# Nanobody swaps against actin-related protein 2/3 complex subunit 5

The target was actin-related protein 2/3 complex subunit 5 from Basidiomycota.

Target sequence: MDNFRKIDIDQYDEDAITNEELVEPYPKSAEDALVEAKAKSTEVRTLIGRGDTAGALSLVLSDYPYGPEVEDAKHVTLQSLLEIVNSTKSSDISNAVKSISIDQRDALMKYLYKGLELGGEREGINCAVLLGWHERLTEVAGTGCIVRVLSDRRRV

Starting nanobody, numbered sequentially rather than by an antibody scheme: QVQLVESGGGLVQAGGSLTLSCVASGRNIKYYLMGWFRQAPGKEREFVAAITPLRGTTNYADSVKGRFTISRDDAKNTVYLQMNSLKPEETAVYYCAADKAPTDDIDPSNVDYWGQGTQVTVSS

Backbone model:
């Protein structure tokens, strides 16, 4: 959403504000965020083993880390998310998405786009799986979810 | 920087019970692996009990299984050790420990934060 931030503002860019400066900072320190992400990662693996996809998603997508100051926590959280989506049978995706909140569906969509963005750069990301989740999530959440995610400046 | 303060220690007769408390400040311990260790004079600090974050899975030293119970109250930022059927050999300073590691075991060489300790003395 940048309908009037034009070249003239950038021409005076001695004091330019980055995208990260335009969002509220993530409210936890890098250390606290990483401790939380690691604790959640361990629990996610247990929930996956029990077949509790909705529980795993709800845990990871609650209070997720964002922004430039918590990179290690963001990495751990993304890996947890990828473990969930890679371990879930295609037939279970729709029920899992229906079982999480609207805010969590938006967060999940944000992570799906992040994974697709990284898919050309990192081994171990299966873009076909992510696209399957994207399709199912769009069916449940509607295209308004996509618009909200693409305009959300809280970068995962 | 987590500060851990133990309380509840004291003198008790063999067969008696005590409840130790460990109150954390500075940070929320909700996501920490928490535990208790003890150290008798002239001996190394030994593991007593641990409790994982979130799920609350407990692990105990064999010598205390069935008699001791670790629990946590994350809303109060507090960990407890209920000690029943106490034996004289359990006389020691008991320490609360907090660890960032996402495992079931606390390695005493890698504990991130230690409390000051509270003395437990079990008389015959």

All structures and changes in binding described here were computed, not measured.

## 1. Y32D

The binder's Tyr32, in CDR1, rested against target Val35. With aspartate there, predicted affinity fell sharply, and no reliable pose emerged. The swap probably gave up a hydrophobic contact while bringing negative charge near the target's own Asp32.

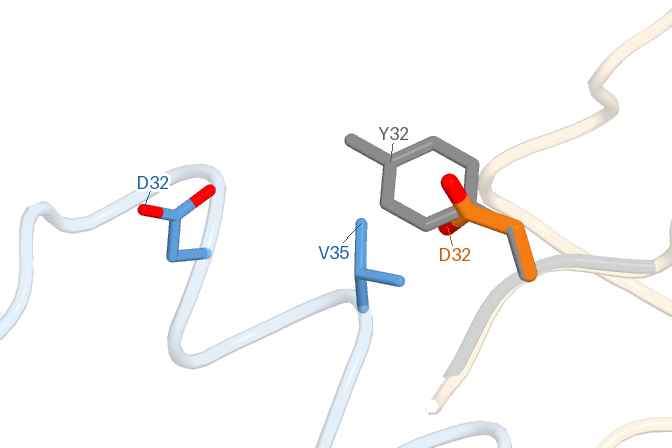
Y32D laid onto the parent's pose, with the old side chain gray, the new one orange, and target Asp32 and Val35 blue. Each close-up shows one of several predicted models, with close polar atoms joined by dashes; the text follows the consensus of the predictions, so the two can differ.

## 2. R55I

In CDR2, Arg55 formed a salt bridge with target Glu43 and touched Thr46, although it also lay near the target's like-charged Arg50. Isoleucine was predicted to impair binding.

Ile55 packed against target Glu43, Thr46 and Leu47. Elsewhere, binder Pro102 gained target Ala39, and binder Tyr31 lost target Lys40. The salt bridge was apparently worth more than the new packing and any relief from repulsion.

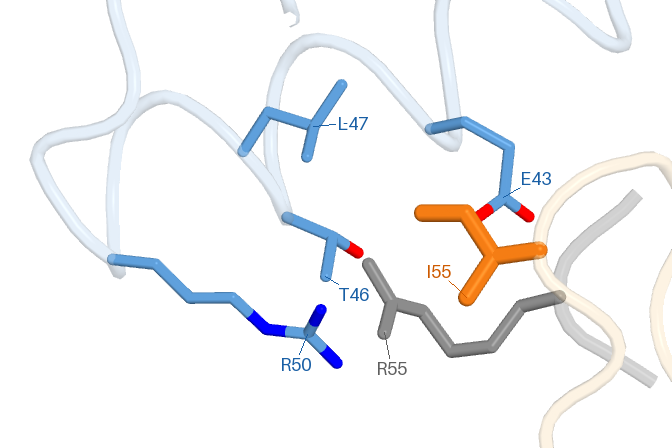
R55I beside target Glu43, Thr46, Leu47 and Arg50.

## 3. Y31W and L54D

Tyr31 of CDR1 lay across target Val35, Glu36, Ala39 and Lys40, while Leu54 of CDR2 met target Ala39, Lys40, Glu43 and Leu59. The modelled interface deteriorated badly, leaving no dependable pose. Aspartate plausibly suited a partly hydrophobic spot beside Glu43 poorly, but either swap could have contributed.

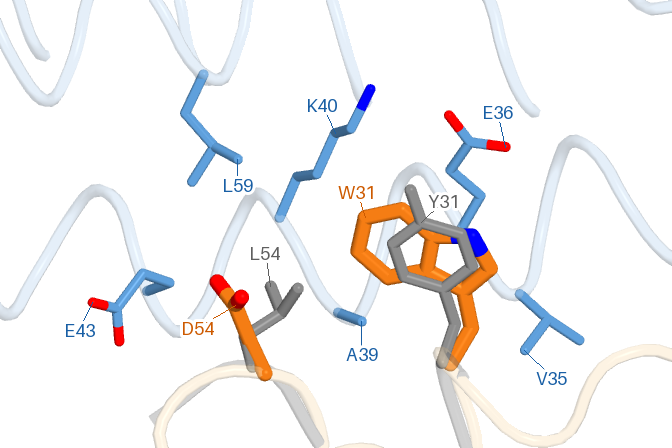
Y31W and L54D on the parent's pose, with target Val35, Ala39, Glu43 and Leu59.

## 4. Y32F

This swap removed only the hydroxyl from binder Tyr32, the neighbor of target Val35. Predicted affinity dropped steeply, and the binder could not be placed with confidence. The Val35 contact did not explain this, since phenylalanine kept the ring. The hydroxyl may have helped organize the binder's loops.

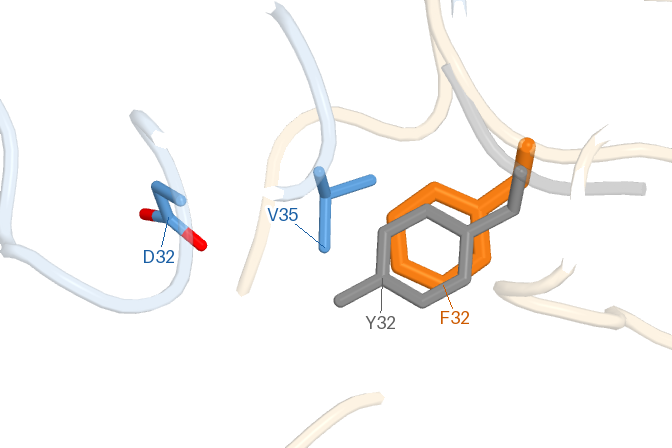
Y32F near target Asp32 and Val35.

## 5. R27K and Y31M

Arg27 of CDR1 made salt bridges to target Glu31 and Asp32, and binder Tyr31 covered the target helix from Val35 to Lys40. With both swapped, the modelled interface deteriorated.

The pose shifted, with Lys27 bridging only to Asp32 and Met31 touching only target Glu36. Binder Leu54 lost target Glu43, and binder Pro102 lost its backbone hydrogen bond to target Thr42. A flexible methionine may have been a poor substitute for a broad ring, though this design did not separate the swaps.

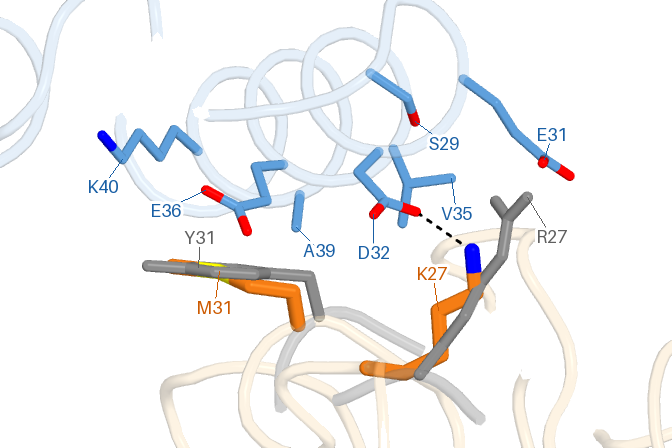
R27K and Y31M with target Glu31, Asp32, Val35 and Glu36.

## 6. Y31D and L54M

Binder Tyr31 and Leu54 both leaned on target Ala39 and Lys40. Swapping them for aspartate and methionine was predicted to impair binding severely. There was no trustworthy pose to inspect, but the missing ring and a new acid near target Glu36 were possible causes, as was the longer side chain at 54.

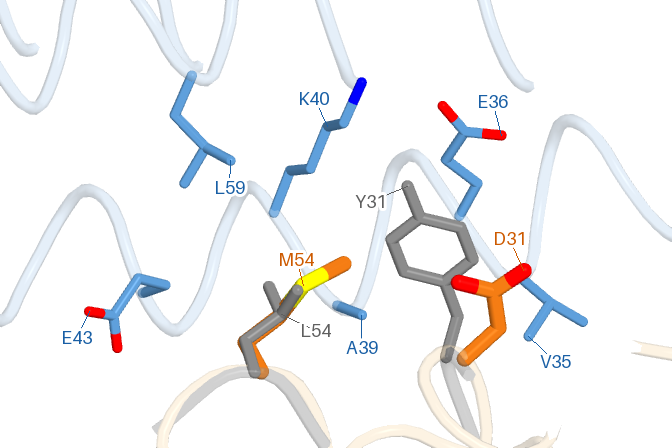
Y31D and L54M on the parent's pose, with target Glu36, Ala39, Lys40 and Leu59.

## 7. Y31L and R55S

Here the binder's Tyr31, which lay along the target helix, became leucine, and Arg55, the partner of target Glu43, became serine. Predicted affinity fell a long way, and the pose was uncertain. Giving up aromatic packing and a salt bridge together probably weakened the hold of both loops.

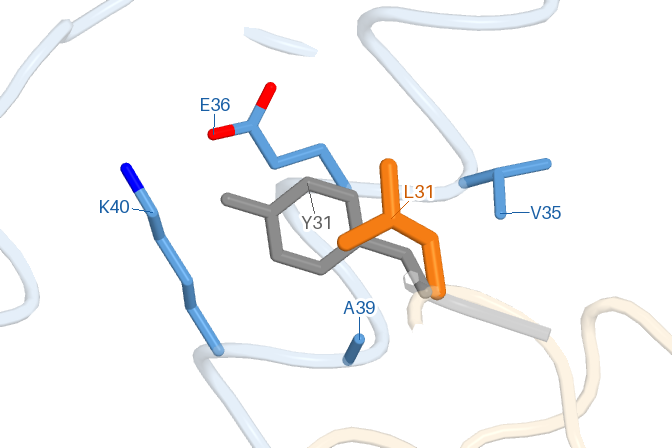
Y31L facing target Val35, Glu36, Ala39 and Lys40.

## 8. R27Y and P102T

Binder Arg27 paired with target Glu31 and Asp32. Pro102, in CDR3, touched target Lys38 and hydrogen-bonded through its backbone to Thr42. The modelled interface deteriorated greatly, with no convincing placement. Tyrosine removed a complementary charge and threonine may have loosened CDR3, but their shares were unknown.

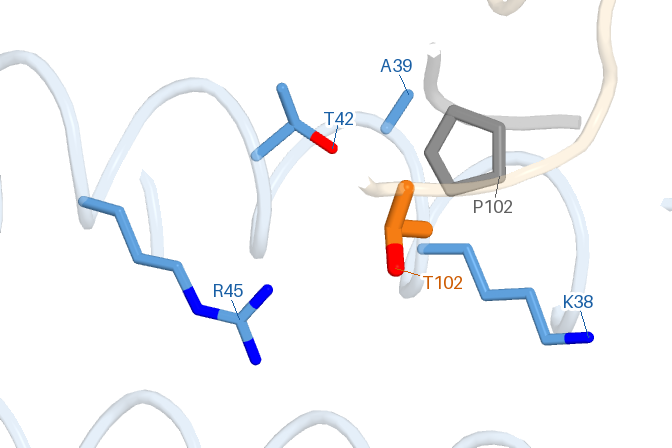
P102T with target Lys38, Ala39, Thr42 and Arg45.

## 9. R27F and Y31S

Both swaps were in CDR1, where Arg27 faced the target's acidic Glu31 and Asp32, and Tyr31 reached from target Val35 to Lys40. The result was a large fall in predicted affinity. No clear pose remained, perhaps because phenylalanine could not form salt bridges and serine was too small to cover the helix.

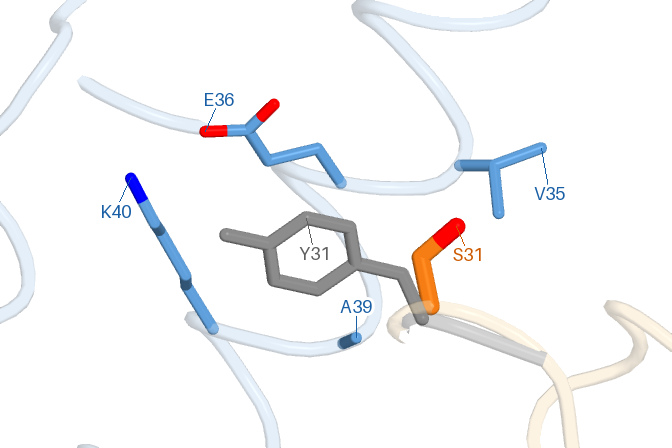
Y31S on the parent's pose, with target Val35, Glu36, Ala39 and Lys40.

## 10. P53R

Pro53 of CDR2 sat against target Ala39. Arginine was predicted to impair binding heavily, and its contacts could not be established. An alanine lets a partner approach closely, so a long, charged side chain may have lacked room. Losing proline's rigidity could also have changed the loop.

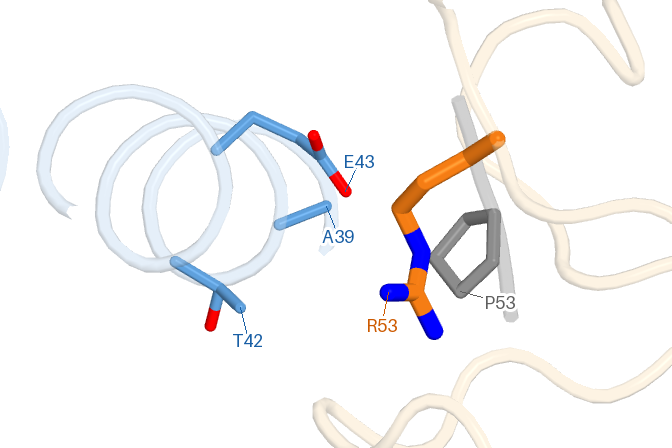
P53R near target Ala39, Thr42 and Glu43.

## 11. Y31N and Y32H

The binder's adjacent tyrosines, which both touched target Val35, became asparagine and histidine. The modelled interface deteriorated severely and yielded no reliable pose. These smaller polar residues could still form hydrogen bonds, but presumably could not reproduce the tyrosines' shape and reach.

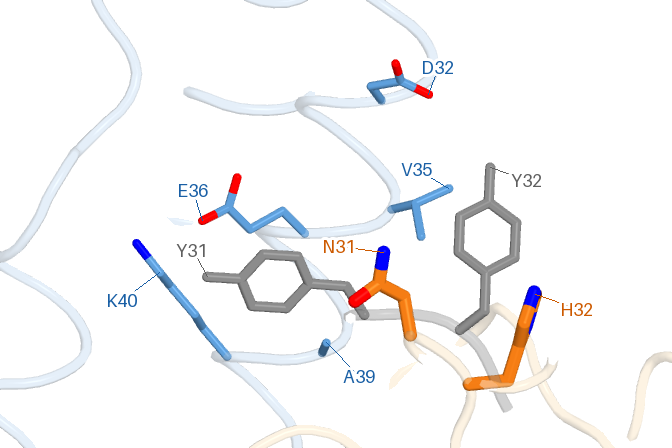
Y31N and Y32H with target Asp32, Val35, Glu36 and Ala39.

## 12. Y31R and Y32K

The same two binder tyrosines around target Val35 were swapped for positively charged residues. Predicted affinity plunged, and the binder's position was unresolved. Although target Asp32 and Glu36 were nearby, opposite charge alone seemed unable to replace what the tyrosines provided.

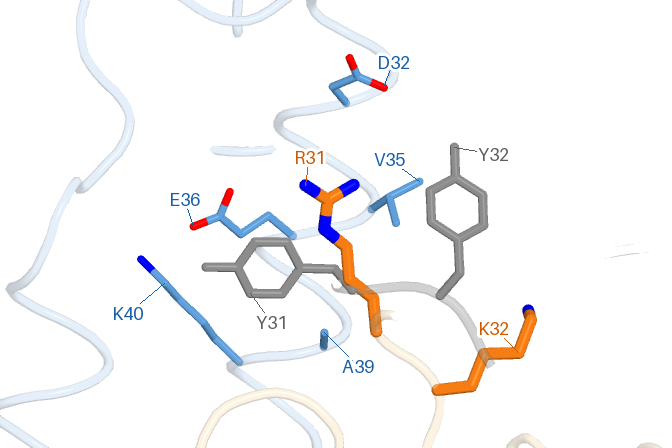
Y31R and Y32K with target Asp32, Val35, Glu36 and Lys40.

## 13. I29V

Ile29 of CDR1 had no persistent contact with the target, and valine shortened it by one carbon. Predicted affinity rose, and this design replaced the starting nanobody as the parent.

Val29 made no lasting contact either. Binder Tyr31 lost target Val35, Leu54 lost target Glu43, and Pro102 lost its hydrogen bond to target Thr42. These losses did not explain the gain, which may have come from how CDR1 settled against the rest of the nanobody.

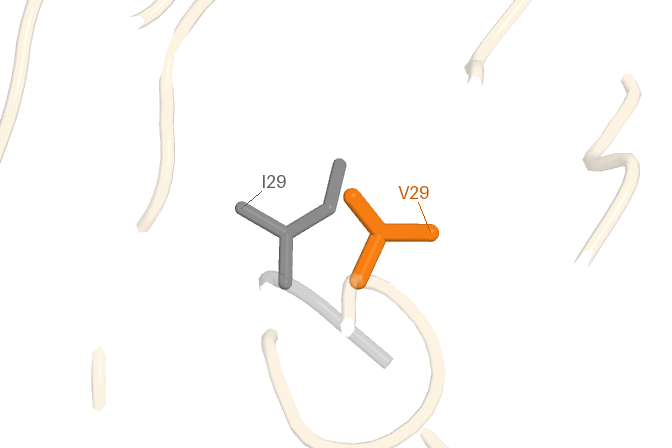
I29V, with no target residue close enough to be drawn.

## 14. P102V

In the new parent, binder Pro102 still touched target Lys38. Valine made the modelled interface deteriorate drastically, with no credible pose. Because valine is also small and nonpolar, proline's constraint on the CDR3 backbone looked more important than its packing.

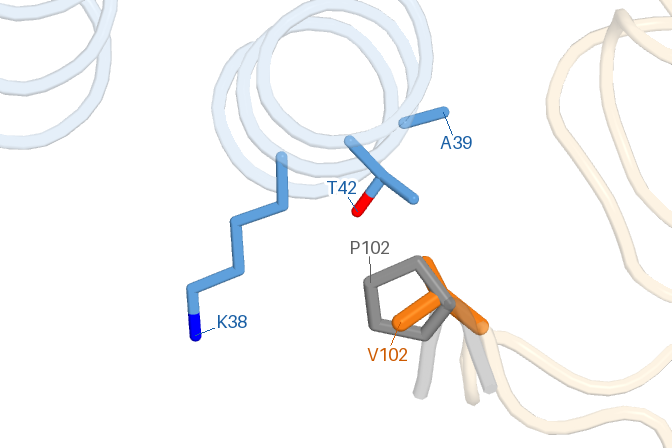
P102V beside target Lys38, Ala39 and Thr42.

## 15. R27K and I106M

Binder Arg27 now formed a salt bridge only with target Asp32, while Ile106 of CDR3 had no consistent target contact. Together, the swaps were predicted to improve binding, and both joined I29V in the parent.

Lys27 kept the salt bridge, Met106 found no regular partner, and binder Pro102 lost target Lys38. The contacts offered no clear reason for the gain, and neither swap could be credited alone. Lysine was at least acceptable here, hinting that design 5 had suffered from Y31M or from its different background.

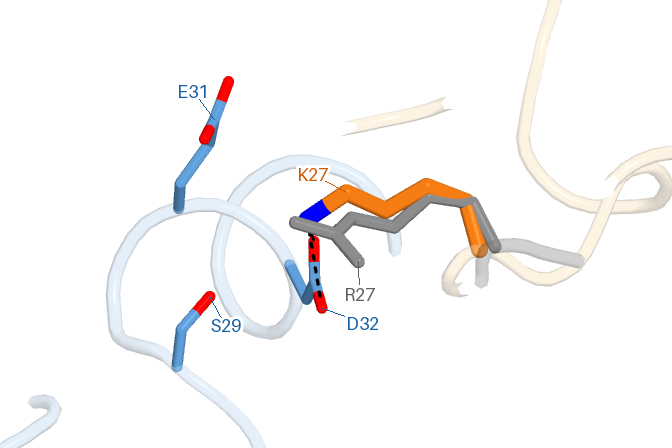
R27K with target Ser29, Glu31 and Asp32.

## 16. Y31W

The parent's Tyr31 lay against target Glu36, Ala39 and Lys40. With tryptophan, predicted affinity fell. Trp31 kept Glu36 and Lys40 but lost Ala39, while binder Pro102 regained target Lys38. The larger ring probably fitted less closely over the alanine.

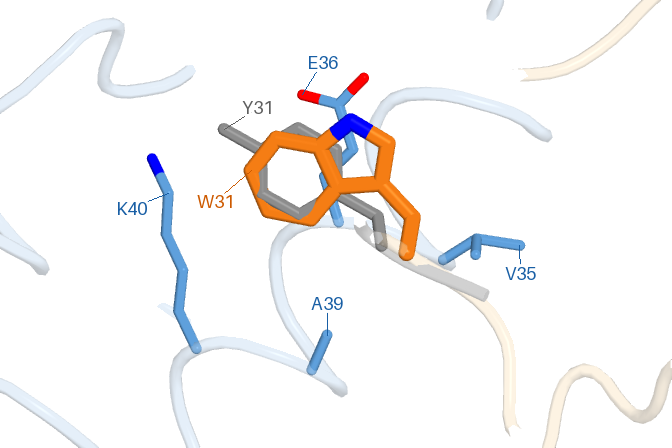
Y31W against target Val35, Glu36, Ala39 and Lys40.

## 17. Y32F and Y113N

Binder Tyr32 touched target Val35, and Tyr113 of CDR3 hydrogen-bonded to target Glu31. This pair of swaps was predicted to impair binding greatly, and no firm pose emerged. Asparagine may have been too short to reach Glu31, but Y32F alone had been very costly in design 4, so the effect of Y113N remained unclear.

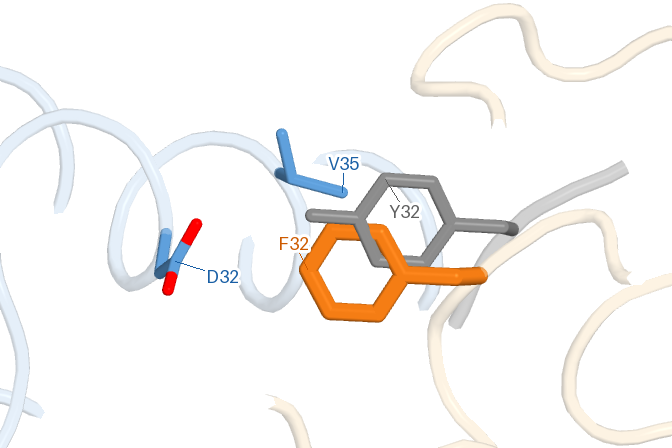
Y32F next to target Asp32 and Val35.

## 18. L54Y

Binder Leu54 nestled among target Ala39, Lys40 and Leu59. With tyrosine, the modelled interface deteriorated sharply, leaving the new contacts uncertain. The site probably suited a compact aliphatic side chain better than a long, rigid ring with a polar tip.

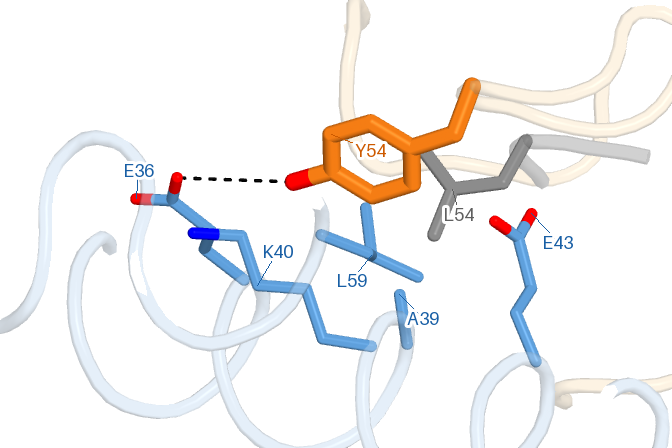
L54Y among target Ala39, Lys40, Glu43 and Leu59.

## What the predictions favored

The best was design 15, carrying R27K, I29V and I106M. Its predicted affinity was above that of the starting nanobody, and its interface was modelled with moderate confidence.

Final sequence: QVQLVESGGGLVQAGGSLTLSCVASGKNVKYYLMGWFRQAPGKEREFVAAITPLRGTTNYADSVKGRFTISRDDAKNTVYLQMNSLKPEETAVYYCAADKAPTDDMDPSNVDYWGQGTQVTVSS

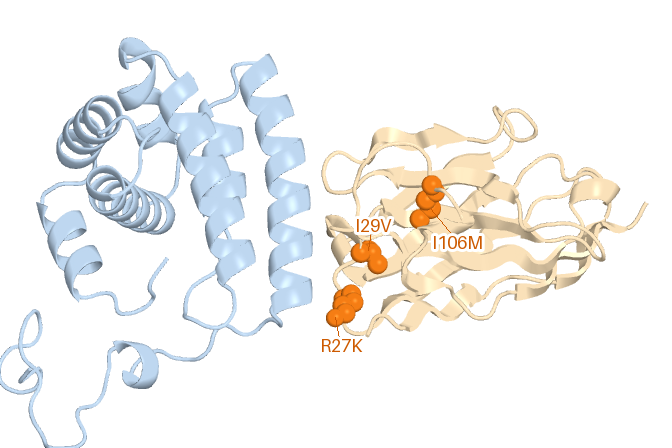
The final complex, with the target pale blue, the binder pale orange, and side chains that differ from the start as orange spheres.

The predictions favored a binder that covered the target's small hydrophobic patch of Val35, Ala39 and Leu59 and met the surrounding acids with positive charge. The packing came from binder Tyr31, Tyr32, Pro53 and Leu54. Tyrosine was preferred even to tryptophan at 31 and to phenylalanine at 32, while proline at 53 and leucine at 54 appeared to suit the close approach to Ala39.

Around that patch, binder Lys27 paired with target Asp32, Arg55 with target Glu43, and Lys100 with target Glu31, which also accepted a hydrogen bond from binder Tyr113. Lys100 was never swapped and Tyr113 never alone, so their importance rested on modelled contacts.

The predictions argued against acidic replacements at the binder's packing positions, bulkier residues at 53 and 54, trading the Arg55 salt bridge for hydrophobic contact, and replacing Pro102, which may have shaped CDR3. They favored keeping the chemistry of the contacting residues and making conservative swaps, including at loop positions such as 29 that had no regular contact with the target.